The binder covers a patch of sulfite reductase subunit gamma, from Pseudomonadota, where a helix runs through a short loop into another helix. Tyrosines, a proline and a glycine form much of this surface, with basic and polar side chains alongside.

Target sequence: MTLEINGVEIATDDQGFLMDPESWDNNVAEVLARKEGVQLGDEHRKVLDFIRNHYNEHHVAVDARFVIKYLAEELGYRDKARHRLYQLFPYGYMQQVCKIAGMRRPRAWSTG

Starting design, a 64-residue helical minibinder: SRRMKEEMLAEIDRMIKMDFDAWEIEELKETRELVEELESEEDILEVVRIAKEFVKRQLAKRAQ

A model of the two together, with the target as the first chain:
């Protein structure tokens, strides 16, 4: 499938996952979020940036525990971090946040 | 709210038993854990309503 963003075509799979993680930017994120029914705010963008930086440094699939830890510690949510993540990305928050962050579709949480 | 929480957990348990992929089941199990943590009836109902919409979206994808 193809998204069009300012005249540039961006390829996605049939589930809406970005085919090339390197084509992601803030404009792509905005389009992906709209397709998911999510209105991006400041905290959404902080989470997305965290995920993108993590991917760029570690080359591993996003793990919800890392995002929850970020919300708990860096954004101050503590024990309410999981609930906050669910509020920010409500329609399959592990899958949805990966999709909007331009990450590949998560496999079942195995190493293989 | 304990009786209502137990009812909502049972709804999630029914969703978990549906013939979904492992990642969808994992999402629902995470949702179940969140409902167990929540104390506010309003927050519990919000999360369960969202879980139902997630299931509806995933079923719609399978019907295509």
């Amino acid at each position: 499938m193809t998204l069009e963003i300012n005249g540039v075509e961006i390829a996605t799979d049939d589930q809406g996952f970005l085919m090339d993680p390197e084509s992601w930017d803030n404009n792509v994120a905005e389009v992906l979020a709209r397709k998911e029914g999510v209105q991006l705010g400041d905290e959404h963008r902080k989470v997305l940036d965290f995920i993108r930086n993590h991917y760029n440094e570690h080359h591993v699939a996003v793990d919800a525990r890392f995002v929850i830890k970020y919300l708990a510690e860096e954004l101050g949510y503590r024990d309410k971090a999981r609930h906050r993540l669910y509020q920010l990305f409500p329609y399959g928050y592990m899958q949805q946040v990966c999709k909007i962050a331009g990450m590949r579709r998560p496999r079942a949480w195995s190493t293989g | 709210s304990r009786r209502m929480k137990e009812e909502m957990l049972a709804e999630i348990d029914r969703m978990i038993k549906m013939d979904f992929d492992a990642w969808e089941i994992e999402e629902l199990k995470e949702t179940r854990e969140l409902v167990e943590e929540l104390e506010s009836e309003e927050d519990i109902l919000e999360v369960v309503r969202i879980a139902k919409e997630f299931v509806k979206r995933q079923l719609a994808k399978r019907a295509q």

All structures here are computed rather than measured, so every effect on binding is a prediction.

The binder starts with its second and third helices against the patch. Its Thr31, Leu34, Val47 and Ile50 surround target Tyr86, while Leu34, Leu38 and Asp43 meet target His83. Further along, binder Glu53, Phe54 and Arg57 lie against target Tyr91.

## Step 1: Glu27Ile, Glu30Trp, Glu37Asp, Arg57Gly

Together, these substitutions are far inferior to the starting design by the score. Beforehand, binder Glu27 hydrogen-bonds to the backbone of target Tyr93 and Gln95, Glu30 hydrogen-bonds to target Tyr93, Glu37 forms a salt bridge with target Arg82, and Arg57 touches target Tyr91. The variant cannot be placed reliably. Disturbing several polar contacts at once is a plausible cause, but no single substitution can be blamed.

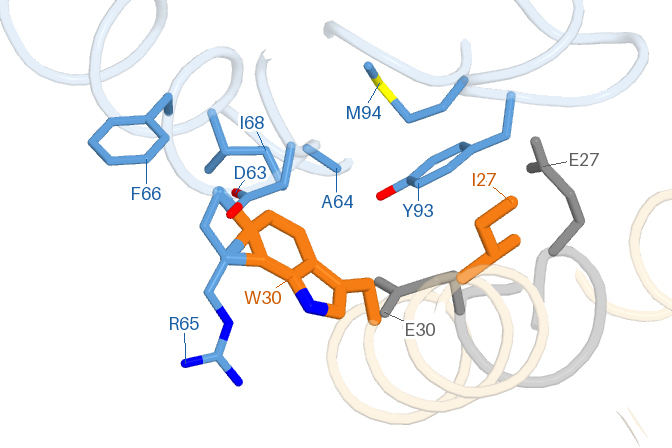
Glu30Trp and Glu27Ile, with old side chains in gray, new ones in orange, and target residues including Arg65, Phe66 and Tyr93 in blue. The close-ups each come from a single predicted structure, whose polar contacts are dashed; the discussion ignores those that don't recur across predictions.

## Step 2: Leu34Asn, Leu38Ser, Asp43Asn, Arg57Met

The predicted effect of this set is strongly negative. Three substitutions alter binder residues that touch target His83, and one of them, Leu34, also reaches target Arg82 and Tyr86. No dependable binding mode emerges, perhaps because small polar side chains cannot supply the nonpolar cover the leucines give.

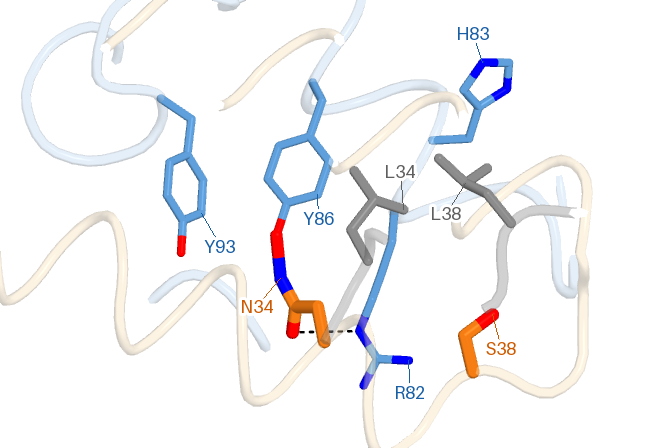
Leu34Asn and Leu38Ser with target Arg82, His83, Tyr86 and Tyr93.

## Step 3: Glu27Phe

Glu27Phe is superior by the score and becomes the best design so far. This second-helix position gives up its hydrogen bonds to the target backbone but keeps contact with target Gly92. The phenylalanine also lies against target Tyr86 and Tyr93, with a backbone hydrogen bond to Tyr86. A flat ring probably suits this spot because glycine leaves room and the tyrosines offer aromatic surface.

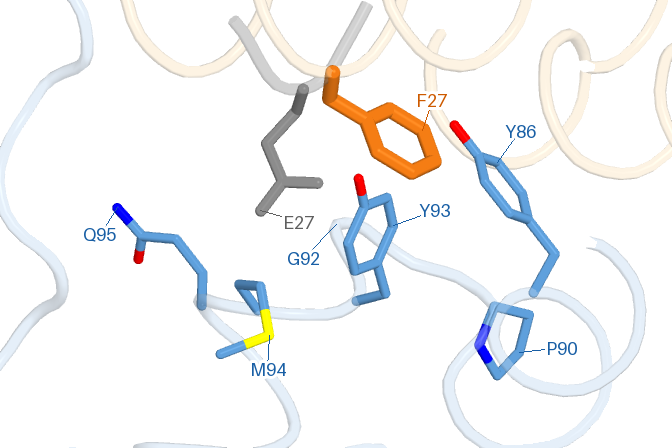
Glu27Phe with target Tyr86, Gly92, Tyr93 and Gln95.

## Step 4: Glu30Arg, Leu34Lys, Leu38Glu, Glu53Asp

By the score, this combination is far inferior to the Glu27Phe design. It puts charges in place of both binder leucines on target His83 and reverses the charge beside target Tyr93. The new contacts are uncertain, though a lysine at position 34 might be repelled by target Arg82.

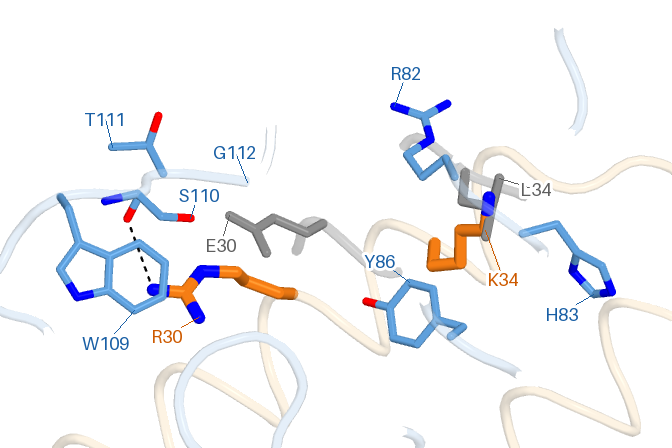
Glu30Arg and Leu34Lys with target residues including Arg82, His83 and Tyr86.

## Step 5: Leu38Ser, Ile50Tyr

The predicted effect is about neutral, and the pair is not carried forward. In the binder's loop, serine loses the contact Leu38 makes with target His83. On the third helix, Tyr50 keeps target Pro90 but trades Tyr86 for Tyr91. Either both changes matter little or one offsets the other.

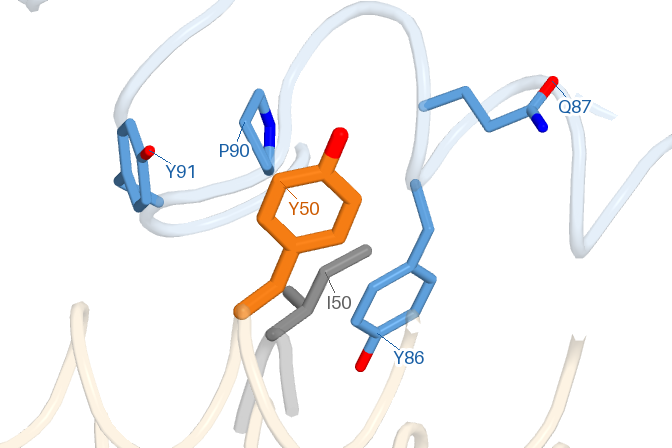
Ile50Tyr with target Tyr86, Gln87, Pro90 and Tyr91.

## Step 6: Arg57Val

Arg57Val has a negative predicted effect. The arginine extends from the binder's third helix to rest on target Tyr91, whereas valine makes no lasting contact. Its short, branched side chain probably lacks the reach, and it is also less suited to a helix.

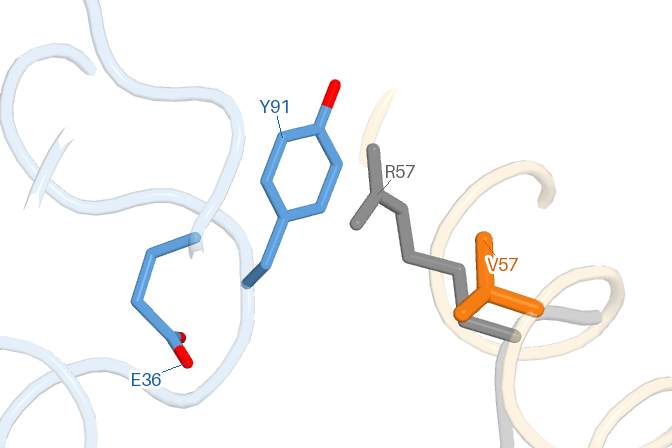
Arg57Val with target Glu36 and Tyr91.

## Step 7: Glu46Thr

With Glu46Thr alone, the design is far inferior by the score. In the best design so far, this third-helix glutamate hydrogen-bonds to target His83 and Gln87. The threonine variant has no trustworthy placement. Shorter and uncharged, threonine probably cannot bridge the two target residues, which suggests that this polar link is an anchor.

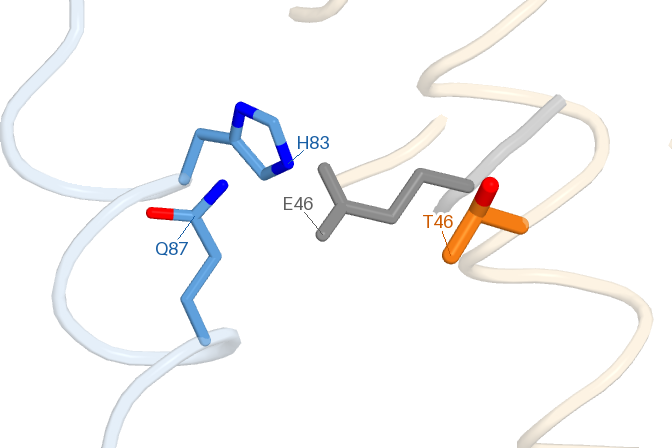
Glu46Thr with target His83 and Gln87.

## Step 8: Leu34Ser

Leu34Ser has a large negative predicted effect. From the second helix, the leucine covers target Arg82, His83 and Tyr86, and with serine the binder's position becomes uncertain. This isolated change points to a need for nonpolar bulk at position 34, which may also contribute to the outcomes of steps 2 and 4.

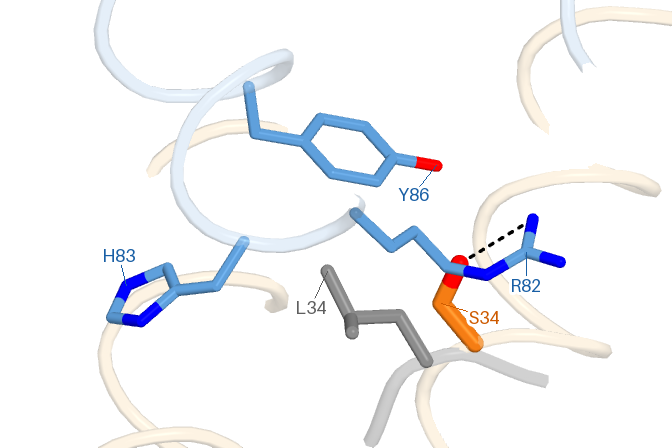
Leu34Ser with target Arg82, His83 and Tyr86.

## Step 9: Leu38Asn, Arg57Met

This pair is far inferior by the score. It replaces the binder's loop leucine on target His83 and its arginine on target Tyr91, and no reliable complex results. Weakening both ends of the interface together could explain the size of the drop, but the two contributions cannot be separated.

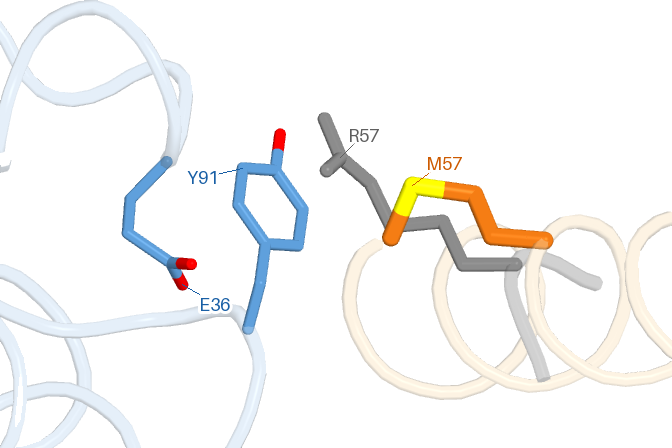
Arg57Met with target Glu36 and Tyr91.

## Step 10: Trp23Thr

For Trp23Thr, the predicted effect is negative. Both residues touch target Gln95 from the beginning of the second helix, so the contact partner does not explain the result. The broad tryptophan ring may simply cover more surface.

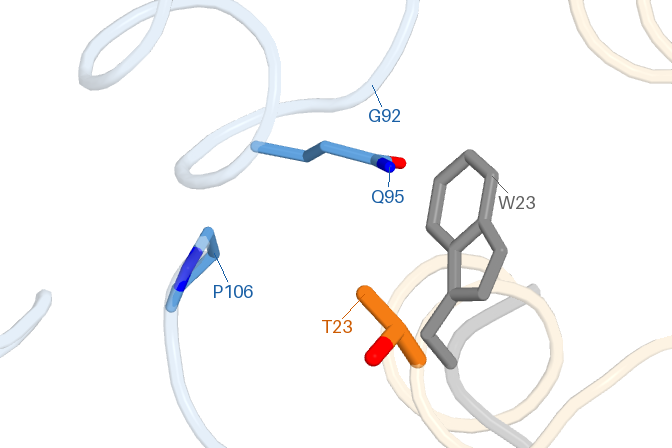
Trp23Thr with target Gly92, Gln95 and Pro106.

## Step 11: Arg3Glu, Thr31Ala, Leu38Asp, Ile50Arg

The combined predicted effect is strongly negative. Binder Thr31 touches and hydrogen-bonds to target Tyr86, Ile50 rests on target Tyr86 and Pro90, and Leu38 meets target His83. Arg3, in the first helix, has no regular partner on the target. The variant's contacts are unresolved, but removing a hydroxyl and charging two nonpolar positions plausibly spoils the fit around Tyr86 and His83.

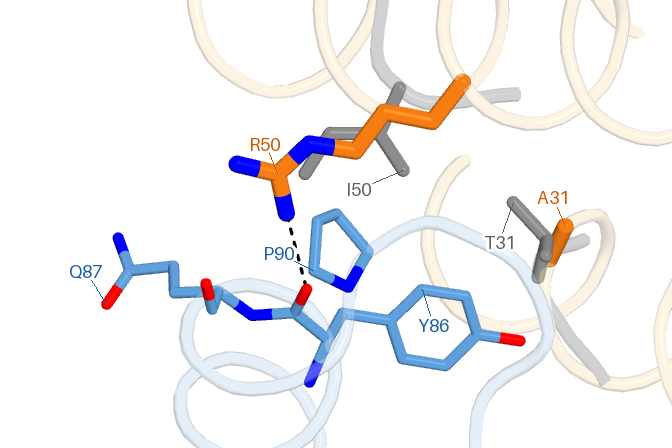
Ile50Arg and Thr31Ala with target Tyr86, Gln87 and Pro90.

## Step 12: Leu34Phe, Asp43Tyr

This pair is superior by the score and joins Glu27Phe in the best design so far. Phe34 keeps the leucine's target partners, Arg82, His83 and Tyr86. On the third helix, Tyr43 retains target His83 and also reaches Lys80. Elsewhere, binder Glu30 gains a backbone hydrogen bond to target Arg82, while Glu46 stops packing against target Gln87. The larger rings may cover the target helix more fully, although neither can take the credit alone.

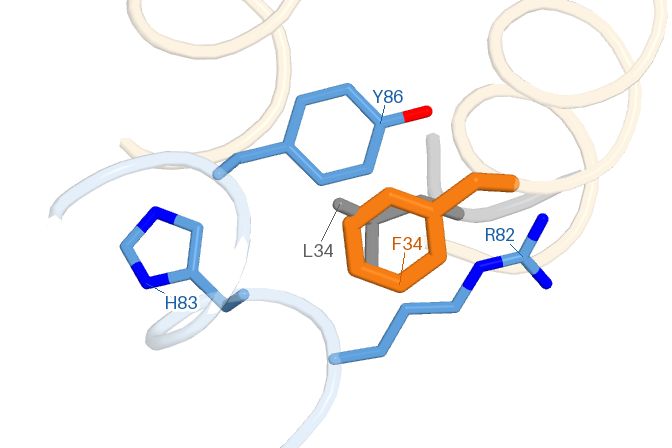
Leu34Phe with target Arg82, His83 and Tyr86.

## Step 13: Glu26Lys, Phe27Lys

The two lysines have a strongly negative predicted effect. Binder Glu26 has no persistent target contact at this stage, whereas Phe27 sits among target Tyr86, Gly92 and Tyr93. Exchanging that ring for a flexible, charged chain seems the likelier cause, but the variant has no convincing placement and Lys26 may contribute.

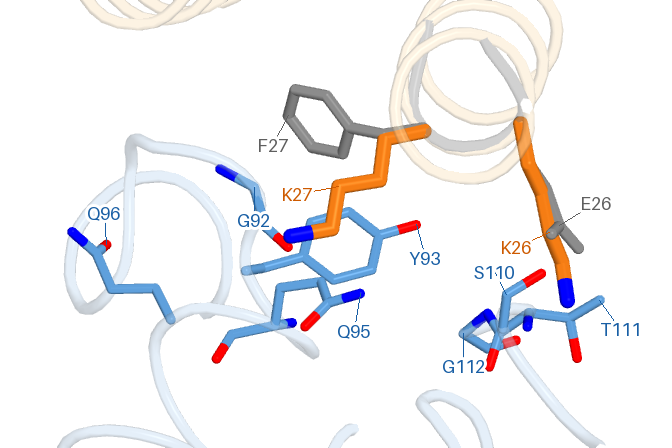
Phe27Lys and Glu26Lys, laid onto the earlier design's pose, with target residues including Gly92, Tyr93 and Thr111.

## Step 14: Ala22Gly, Glu26Asp, Phe27His, Glu42Asp

The predicted effect is positive, and all four substitutions are carried forward. His27 keeps the phenylalanine's contacts with target Tyr86, Gly92 and Tyr93, suggesting that a smaller, more polar ring also fits. Asp26 only grazes target Thr111, and binder positions 22 and 42 make no sustained contact before or after. Binder Glu46 again packs against target Gln87. These modest changes do not clearly explain the gain.

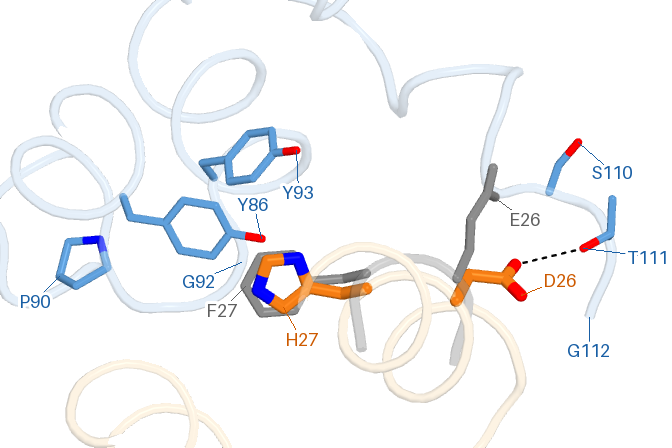
Phe27His and Glu26Asp with target Tyr86, Gly92, Tyr93 and Thr111.

## Step 15: Asp26Glu, His27Gln, Phe34Leu, Ile50Met

Against the updated best design so far, this set is far inferior by the score. Binder residues 27, 34 and 50 all touch target Tyr86 beforehand, and the new arrangement is undetermined. Glu26 and Leu34 both occur in earlier designs with a defined interface, so suspicion falls more on the lost ring at 27 or the flexible methionine at 50.

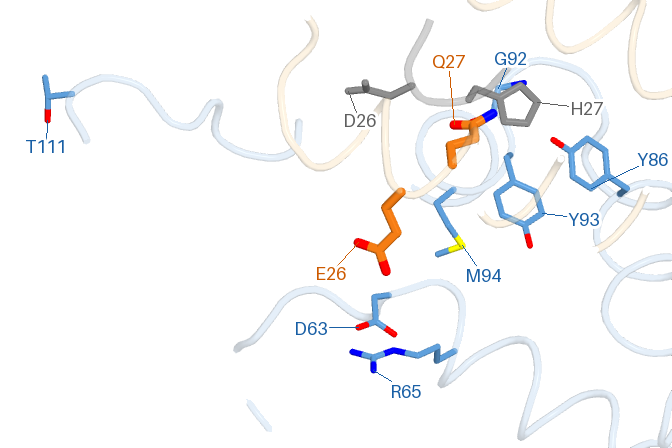
His27Gln and Asp26Glu with target residues including Tyr86, Gly92, Tyr93 and Thr111.

## Step 16: His27Met

His27Met alone has a large negative predicted effect. Histidine lies against target Tyr86, Gly92 and Tyr93, while the methionine variant cannot be positioned with confidence. Hydrophobicity is apparently not enough here, and the flat, rigid shape shared by histidine and phenylalanine seems to matter more.

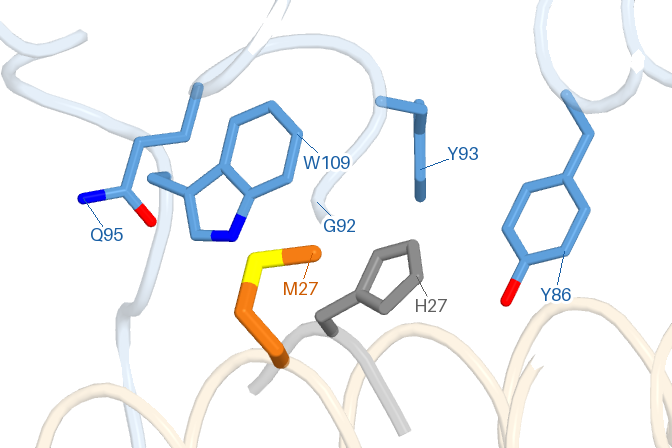
His27Met with target Tyr86, Gly92, Tyr93, Gln95 and Trp109.

## The resulting design and what the target favors

The best design overall comes from step 14 and is far superior to the start by the score, with a confidently predicted interface. It carries Ala22Gly, Glu26Asp, Glu27His, Leu34Phe, Glu42Asp and Asp43Tyr.

Final sequence: SRRMKEEMLAEIDRMIKMDFDGWEIDHLKETREFVEELESEDYILEVVRIAKEFVKRQLAKRAQ

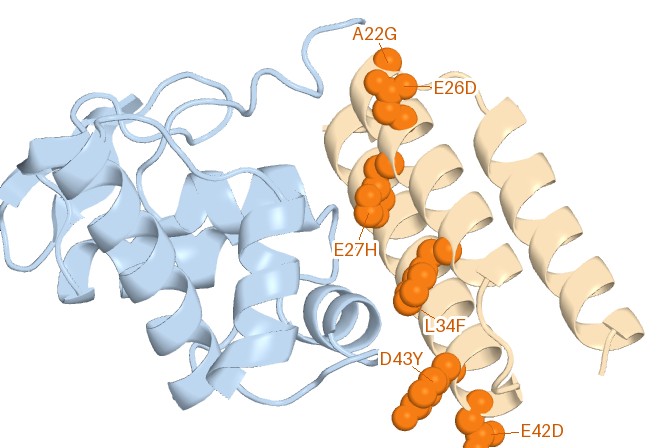
The whole final complex, with the target in pale blue, the binder in pale orange, and side chains that differ from the start as orange spheres.

The predictions favor a binder that encloses target Tyr86. Binder position 27 does best with a ring, histidine or phenylalanine, that also meets target Gly92 and Tyr93. Position 34 calls for leucine or phenylalanine across target Arg82, His83 and Tyr86, with phenylalanine favored when paired with Tyr43. Binder Thr31, Val47 and Ile50 complete the enclosure, though none is tested alone.

Around this center, the predictions favor glutamate at 46 to hydrogen-bond with target His83 and Gln87, tryptophan at 23 against target Gln95, and arginine at 57. In the final model, that arginine joins binder Phe54 on target Tyr91 and hydrogen-bonds to the backbone of target Lys35 and Glu36. The predictions argue against shortening the side chains at 23, 34, 46 or 57 and against replacing the ring at 27 with a flexible chain. Charges at the nonpolar positions 34, 38 and 50 also look best avoided, although that evidence comes only from combined substitutions.